# Shaping a nanobody against an FeS cluster biogenesis protein

The target is an FeS cluster biogenesis domain-containing protein from Bombilactobacillus mellifer.

Target sequence: MTGQLFFRPEVAQRIQKAQKPGCVLVLDFEDGSGPFNQQALSCSFDVNFSLLVVPVQSVTTAYPLVVTSNLGPVYTKNNTKLYLDSTIVFQQPPHTRTIRMQNDSGMISGNIPLRVIKTAAKPD

Starting nanobody, numbered sequentially along the chain: EVQLVESGGGLVEAGGSLRLSCVASGLISSLFLMAWFRQVPGQEREFVSHIFWRGDYTYYADSVKGRFTISRDNAKNAMYLQMNELKPDDTAVYYCAAVRPGVYRLSDPDSYDFWGQGTQVTVSS

Folding the sequences together gives this model.
């Protein structure tokens, strides 16, 4: 497996500012499952992933894969592997707060949320 | 090629503590992270903990959270597992493992590229 995640500096800065002792980075495939499922994500075709900063004790068997990145390990779901044939790049276009996600095949999502989860994830 | 050598195993009473070491040699600059697994005879190797080789990211299996602490000393190319509040259920051969950059499955021993020979930990009650 050779796929990786790469966070461009502007995105990396946002993630690093959100990081705390005891938290880890999760790339959550928004398929309606898992402990961090967000109820409000129902109608956007551009939002199929989220970047999460979560307490490590909240990471469950829902995230069995670990992917290398320039910010360290990122925990993710099995289905993310579909996009990992090449490096996934996360970037914030100029003059926006949006995070774009793409690989060699093109754009995966034009805008993904970065969420900081302060409390334990919802029960599965 | 990377070689991993564990040490620090032994016999300890329940409630006691033990510190395991794993020293890496060879092409260690190619490593992404290192991990501890453990194995009871007749069972599959069980994930215990991992640590990112170049940062502070750590992760623990539920069964050891709060009792075990993984750490590293990059000057010595070493990883450590501090095991506190040991229980008889912690009795196992403990293995050091490592992986190159890429994608790996956390709990699947087959995802890890390099392995040590193991060190026995026995916890008596």
């Amino acid at each position: 497996m050779t796929g990786q995640l790469f966070f461009r500096p502007e995105v990396a800065q946002r993630i690093q500012k959100a990081q705390k002792p005891g938290c880890v980075l999760v790339l959550d495939f928004e398929d309606g499952s898992g402990p961090f499922n967000q109820q409000a994500l129902s109608c956007s075709f551009d939002v199929n992933f989220s970047l999460l900063v979560v307490p490590v004790q909240s990471v469950t068997t829902a995230y069995p894969l670990v992917v290398t990145s320039n910010l360290g390990p990122v925990y993710t779901k099995n289905n993310t592997k579909l996009y990992l044939d090449s490096t996934i790049v996360f970037q914030q276009p100029p003059h926006t707060r949006t995070i774009r996600m793409q690989n060699d095949s093109g754009m995966i999502s034009g805008n993904i949320p970065l969420r900081v989860i302060k409390t334990a994830a919802k029960p599965d | 090629e990377v070689q991993l050598v564990e040490s620090g195993g032994g016999l300890v009473e329940a409630g006691g503590s033990l510190r395991l070491s794993c020293v890496a040699s060879g092409l260690i600059s190619s490593l992404f992270l290192m991990a501890w697994f453990r194995q009871v005879p007749g069972q599959e190797r069980e994930f215990v903990s991992h640590i990112f080789w170049r940062g502070d990211y750590t992760y623990y299996a539920d069964s050891v959270k709060g009792r075990f602490t993984i750490s590293r000393d990059n000057a010595k190319n070493a990883m450590y597992l501090q095991m506190n509040e040991l229980k008889p259920d912690d009795t196992a051969v403990y293995y050091c493992a490592a992986v190159r950059p890429g994608v790996y499955r956390l709990s699947d021993p087959d995802s890890y590229d390099f392995w040590g020979q193991g060190t026995q930990v026995t916890v008596s009650s």

All structures and binding effects here are computed predictions, not experimental findings.

## Round 1: Y104F

The binder's Y104, in CDR3, rests against the target's strand residue V66 and forms a backbone-to-backbone hydrogen bond with it. Does Y104F damage this interface?

Result: No, binding is predicted to hold about level. F104 keeps the same contacts, suggesting that the hydroxyl adds little. The starting design remains the parent sequence, the one each new variant is built on and compared with.

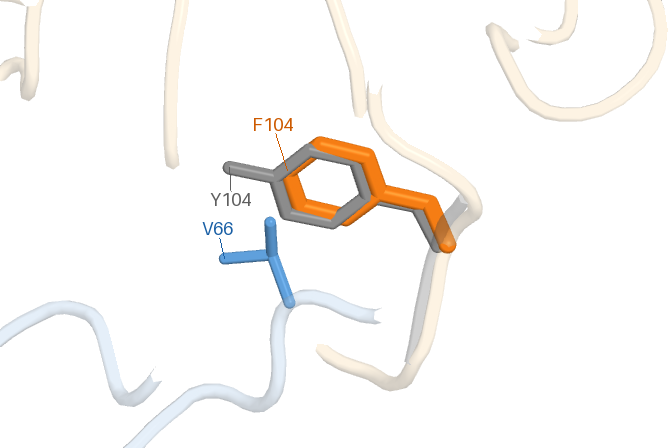
Y104F beside the target's V66, with the old side chain gray, the new one orange and target residues blue. Each close-up shows one of several predicted models, with close polar atoms joined by dashes; the text counts only contacts that most of the models share.

## Round 2: F32I and G102Q

In CDR1, F32 lies against the target's T68, G72 and P73, while G102 in CDR3 hydrogen-bonds to T68 through its backbone. Should a variant with F32I and G102Q bind worse than the parent sequence?

Result: Yes, far worse by prediction, and both are dropped. The model cannot place this variant reliably. Losing the ring or crowding the glycine's position could be responsible, but the pair cannot be separated.

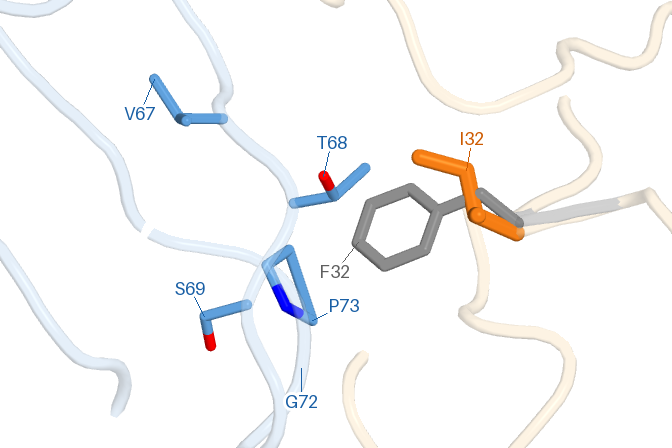
F32I, with the variant laid onto the earlier design's pose, near the target's T68, G72 and P73.

## Round 3: F32Y

F32Y adds a hydroxyl to the ring covering the target's T68, G72 and P73. Would this variant bind more weakly or more strongly?

Result: More weakly, the model predicts, so the parent sequence stands. No trustworthy pose emerges, leaving no contacts to explain the loss.

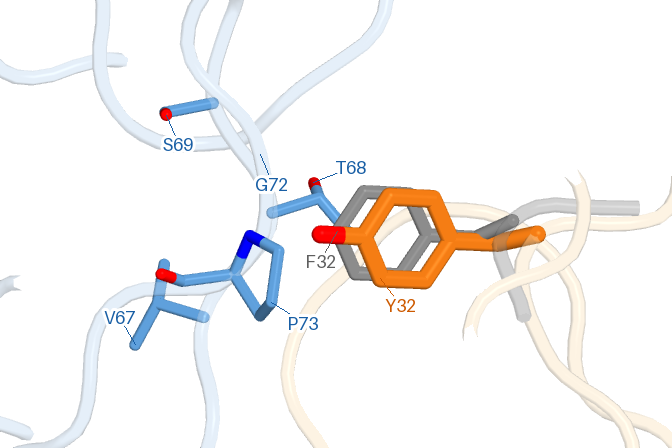
F32Y near the target's T68, S69, G72 and P73.

## Round 4: L106P

L106 in CDR3 touches the target's V66 and shares a backbone hydrogen bond with its P64. If L106P were the only difference, would binding remain the same?

Result: No, it is expected to decrease, and L106 stays. Proline still reaches V66, but the bond to P64 disappears, presumably because proline has no backbone NH to donate. The binder's H50 and Y59 also lose their packing against the target's Y75 and V59, respectively.

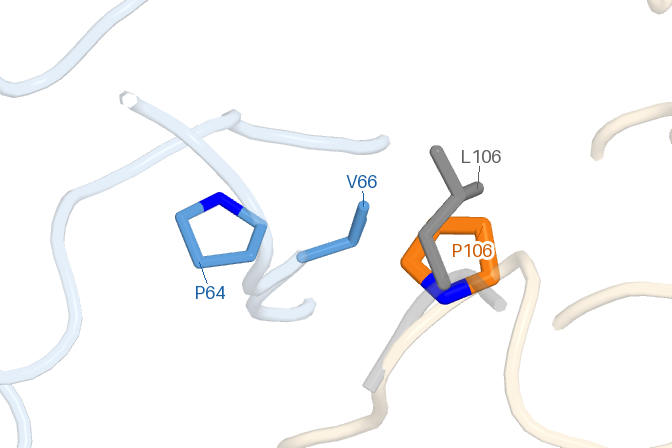
L106P beside the target's P64 and V66.

## Round 5: Y57I

Y57 in CDR2 hydrogen-bonds to the target's Q19 and leans on its P73. Does Y57I harm the interface?

Result: No, it is predicted to benefit binding, and it enters the parent sequence. I57 keeps the P73 contact and gives up the bond to Q19. A compact hydrophobic side chain may suit this spot, though the contacts alone do not explain the gain.

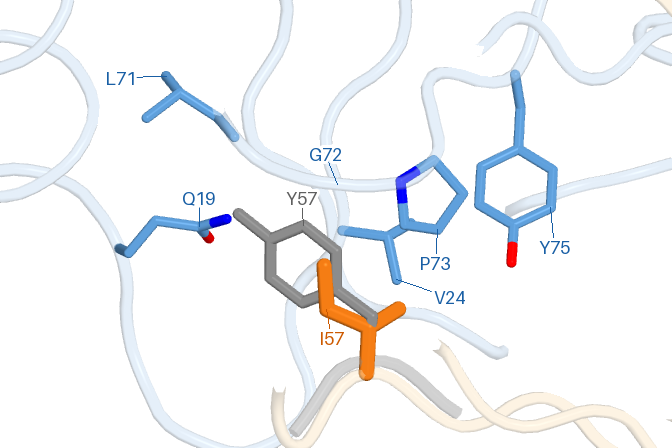
Y57I among the target's Q19, V24, P73 and Y75.

## Round 6: F52M

Also in CDR2, F52 covers the target's G72 and P73. Should we expect the F52M variant to bind worse than the parent sequence?

Result: Yes, predicted binding is much worse, so F52 stays. Methionine touches the same residues, so the contacts give no clear reason. Perhaps a flat, rigid ring fits the glycine and proline surface better than a flexible chain.

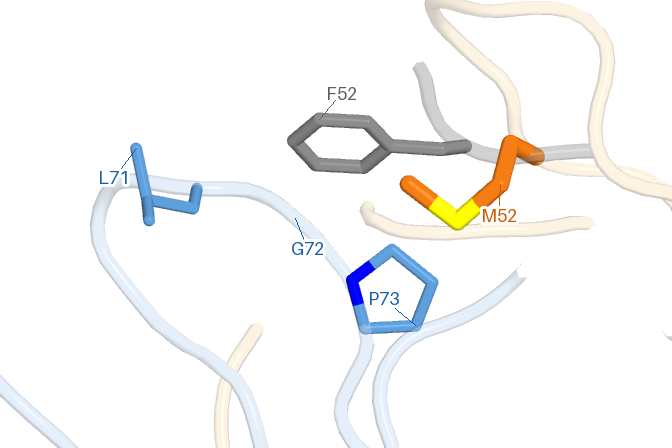
F52M beside the target's L71, G72 and P73.

## Round 7: F52N

F52N replaces that same ring over the target's G72 and P73 with a small polar amide. Would binding be weaker or stronger?

Result: Weaker, according to the model, and the substitution is discarded. N52 retains P73 but loses G72. This again suggests a preference for the ring, although it is unclear why asparagine costs less than methionine.

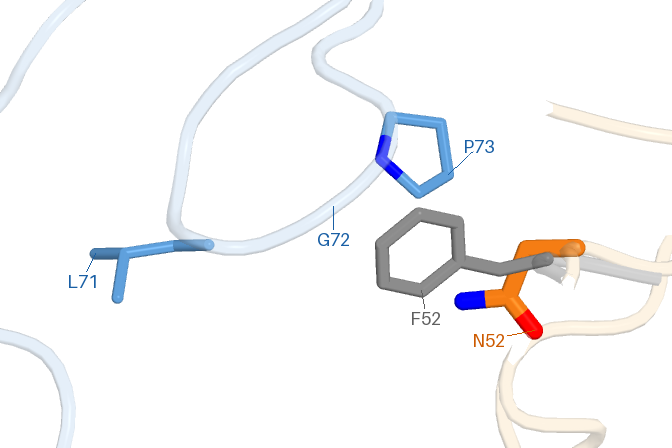
F52N beside the target's L71, G72 and P73.

## Round 8: Y104R

We return to the binder's Y104, which sits against the target's V66. With Y104R as the only difference, would binding stay the same?

Result: No, it is predicted to fall sharply, and Y104 stays. The variant has no dependable pose. Since phenylalanine is tolerated here, a flexible, charged side chain is plausibly a poor replacement for a ring against valine.

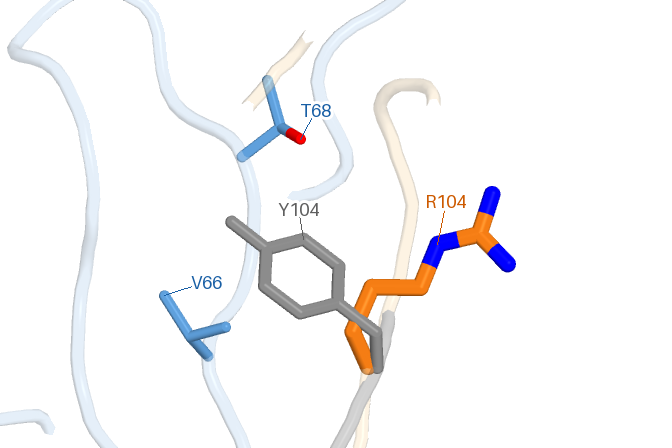
Y104R near the target's V66 and T68.

## Round 9: F52V and L106D

The binder's F52 covers the target's G72 and P73, and its L106 engages P64 and V66. Do F52V and L106D together damage the interface?

Result: Yes, predicted binding suffers badly, and neither is kept. V52 touches only P73, while D106 trades leucine's contacts for a hydrogen bond to the target's Y75. The binder's H50 loses Y75 and its Y59 loses the target's V59, although P101 and Y104 gain contacts with the target's Q4 and T68. Either the missing ring or the charge near V66 could be at fault.

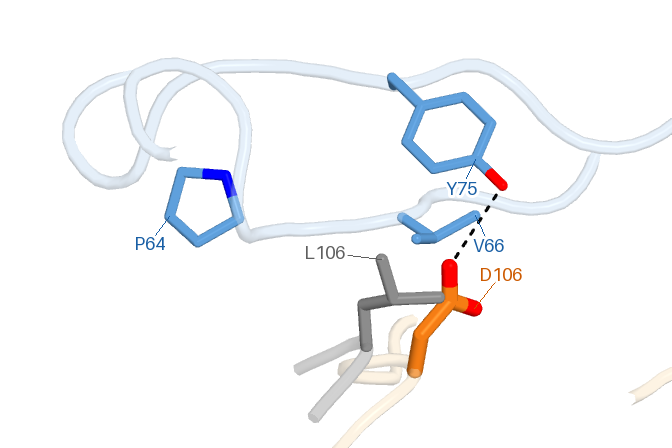
L106D near the target's P64, V66 and Y75.

## Round 10: H50Y

The binder's H50, in CDR2, both packs against and hydrogen-bonds to the target's Y75. Should the H50Y variant bind worse than the parent sequence?

Result: Yes, considerably worse in the model, so histidine is retained. Y50 keeps both interactions, but the binder's Y59 loses the target's V59. The larger ring may disturb its neighbors, though that small change hardly explains so large a loss.

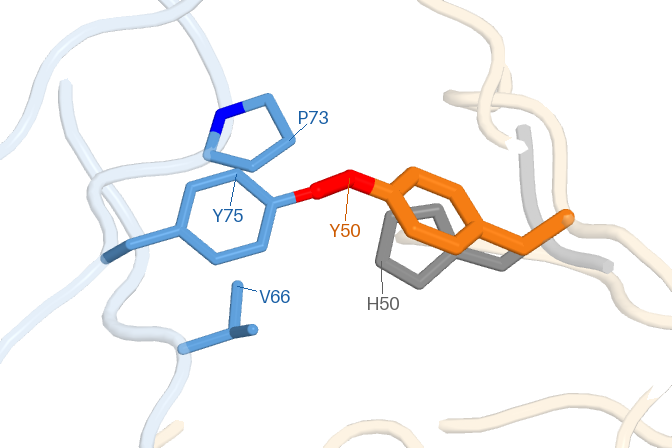
H50Y beside the target's V66, P73 and Y75.

## Round 11: Y59R

The binder's Y59 rests on the target's V56, in a helix, and V59, in a loop. Would Y59R weaken or strengthen binding?

Result: It is predicted to weaken it greatly, and is set aside. R59 hydrogen-bonds to the backbone of the target's V59 and lies against Y75, while the binder's I57 picks up the target's V24. These gains apparently cannot replace the ring's hydrophobic packing on the valines.

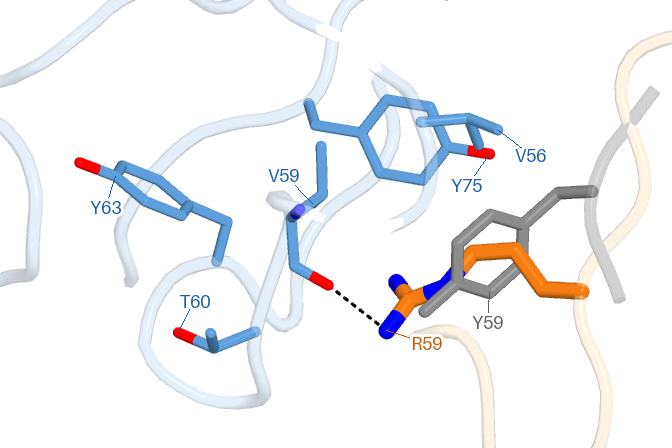
Y59R among the target's V56, V59, Y63 and Y75.

## Round 12: Y104K

Y104K puts a lysine where the binder's ring meets the target's V66. Would this difference alone leave binding unchanged?

Result: No, a steep decrease is predicted, and the parent sequence stands. As with arginine, the model finds no convincing pose. Taken together, the variants here suggest a need for an uncharged, probably aromatic side chain.

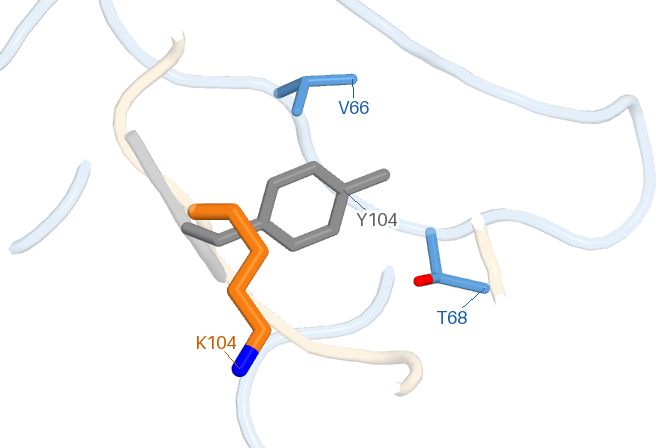
Y104K near the target's V66 and T68.

## Round 13: R105Y

R105 in CDR3 touches the target's L65 and hydrogen-bonds to N78, close to the target's positively charged K81. Does R105Y hurt the interface?

Result: No, it is expected to help binding, and it joins Y57I in the parent sequence. Y105 lies against P64, L65 and N78 and hydrogen-bonds to both N78 and K81. It probably gains by removing charge repulsion while offering a ring to the nonpolar residues and a hydroxyl to the polar ones.

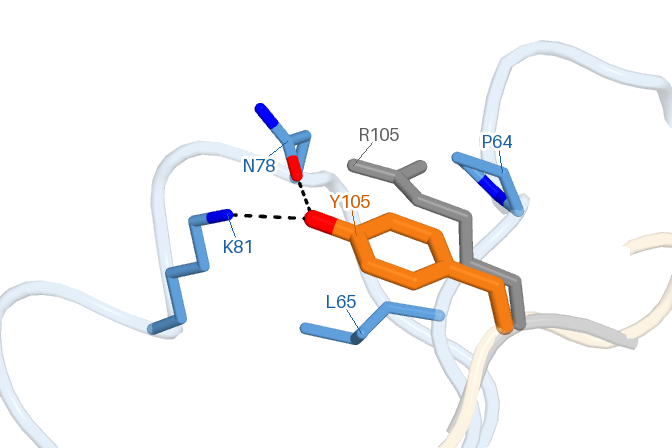
R105Y among the target's P64, L65, N78 and K81.

## Round 14: F32Y and Y104F

The binder's F32 still covers the target's T68, G72 and P73, and its Y104 still pairs with V66. Should F32Y and Y104F together bind worse than the current parent sequence?

Result: No, the variant is predicted to bind better, and both are carried forward. Y32 keeps its packing and adds hydrogen bonds to the backbone of the target's S69 and G72. F104 preserves the V66 contacts, while the binder's P101 loses the target's T68.

The new bonds are a tempting explanation, but F32Y alone fared worse in round 3 and Y104F alone was neutral. The gain may depend on their pairing, or on the I57 and Y105 now present.

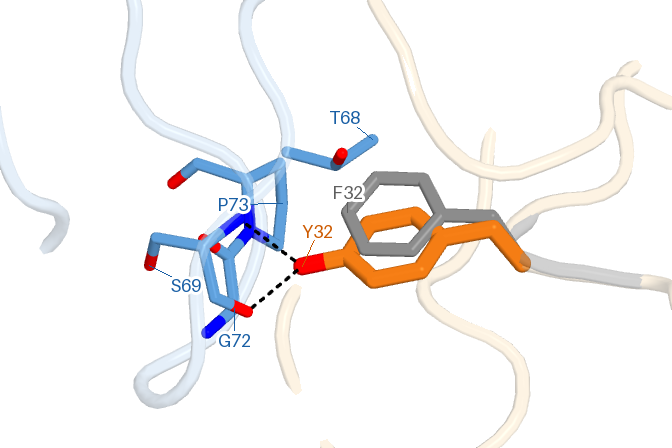
F32Y beside the target's T68, S69, G72 and P73.

## Round 15: Y105L

The binder's Y105 spans the target's P64, L65, N78 and K81. Would Y105L bind more weakly or more strongly?

Result: Much more weakly, by prediction, so tyrosine stays. Leucine keeps P64 and L65 but cannot hydrogen-bond to N78 or K81. The binder's Y32 also loses its S69 bond and G72 packing. Hydrophobic contact alone seems insufficient here.

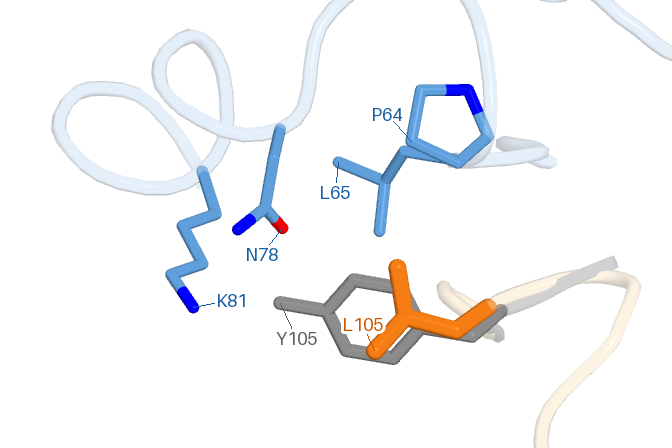
Y105L near the target's P64, L65, N78 and K81.

## Round 16: Y105D

Y105D places a negative charge where the tyrosine packs against the target's P64 and L65 and bonds to N78 and K81. Would binding remain the same?

Result: No, it is computed to drop heavily, and Y105 is retained. Aspartate touches only P64 and makes no salt bridge with K81, probably being too short. The binder's Y32 loosens as before and its L33 loses the target's P73, although L106 gains the target's Y75.

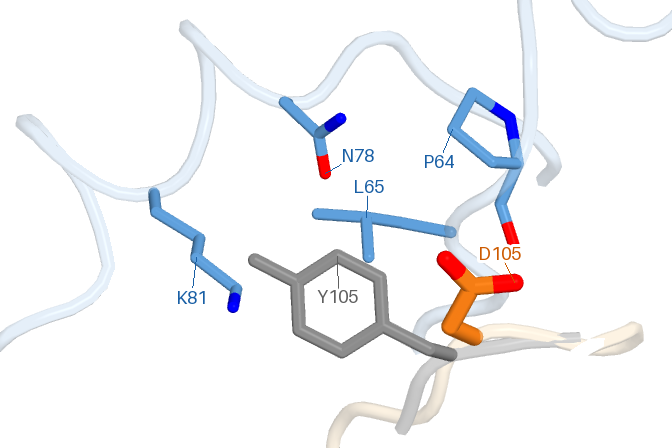
Y105D near the target's P64, L65, N78 and K81.

## Round 17: Y32H

The binder's Y32 covers the target's T68, G72 and P73 and bonds to the backbone of S69 and G72. Does Y32H damage the interface?

Result: Yes, predicted binding suffers severely, and Y32 stays. The pose shifts, and histidine keeps only T68. Its smaller, more polar ring probably cannot cover the surface that phenylalanine and tyrosine do.

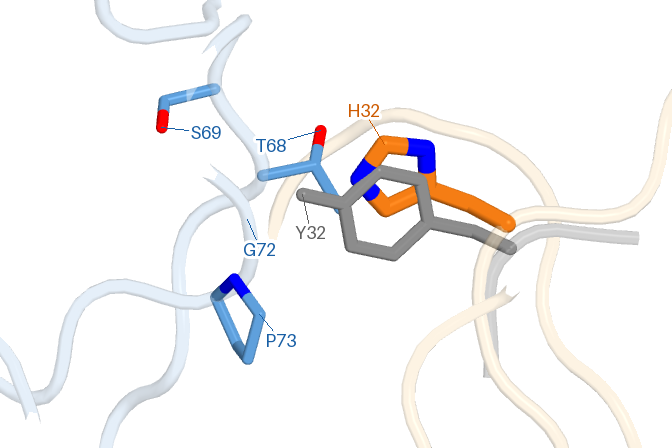
Y32H near the target's T68, S69, G72 and P73.

## Round 18: V103Y

In the parent sequence, V103 of CDR3 touches the target's L65, V67 and L84. Should the V103Y variant bind worse?

Result: No, it is predicted to bind better, and it is kept. Y103 retains those contacts and extends to the target's M1 and K81. The larger ring likely fills a mostly hydrophobic patch that valine only partly covers.

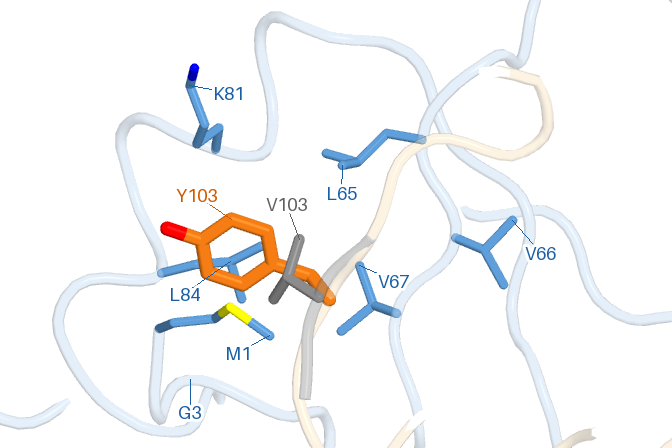
V103Y among the target's M1, L65, V67, K81 and L84.

## What this target wants

The best design carries F32Y, Y57I, V103Y, Y104F and R105Y. It is predicted to bind far better than the starting nanobody, with a confidently modelled interface.

Final sequence: EVQLVESGGGLVEAGGSLRLSCVASGLISSLYLMAWFRQVPGQEREFVSHIFWRGDITYYADSVKGRFTISRDNAKNAMYLQMNELKPDDTAVYYCAAVRPGYFYLSDPDSYDFWGQGTQVTVSS

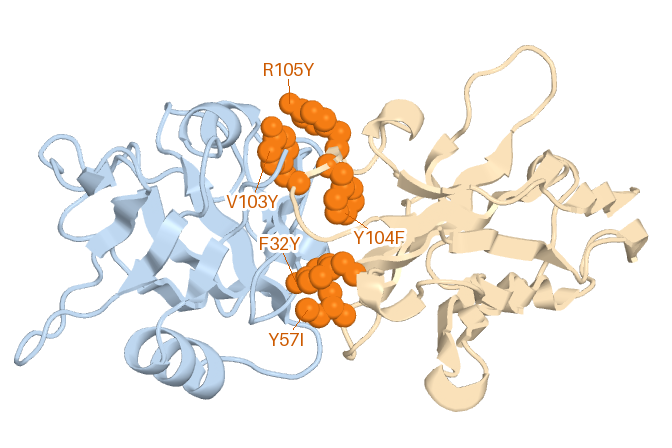
The final complex, with the target pale blue, the binder pale orange and side chains that differ from the start as orange spheres.

The predictions favor a CDR3 that runs along the target from P64 to T68, secured by backbone hydrogen bonds from the binder's G102, F104 and L106. On that frame, they favor tyrosine at 103 for the patch around the target's V67 and L84, phenylalanine or tyrosine at 104 against V66, and tyrosine at 105 to combine packing with bonds to N78 and K81.

Around the target's G72 and P73, they favor phenylalanine at binder position 52, isoleucine at 57 and a six-membered ring at 32, where tyrosine helps only alongside other substitutions. Histidine at 50 suits the target's Y75, and tyrosine at 59 suits its V56 and V59.

The predictions argue against positive charge at binder positions 59, 104 and 105, proline at 106, tyrosine at 50, and smaller or non-aromatic replacements for the rings at 32, 52 and 105.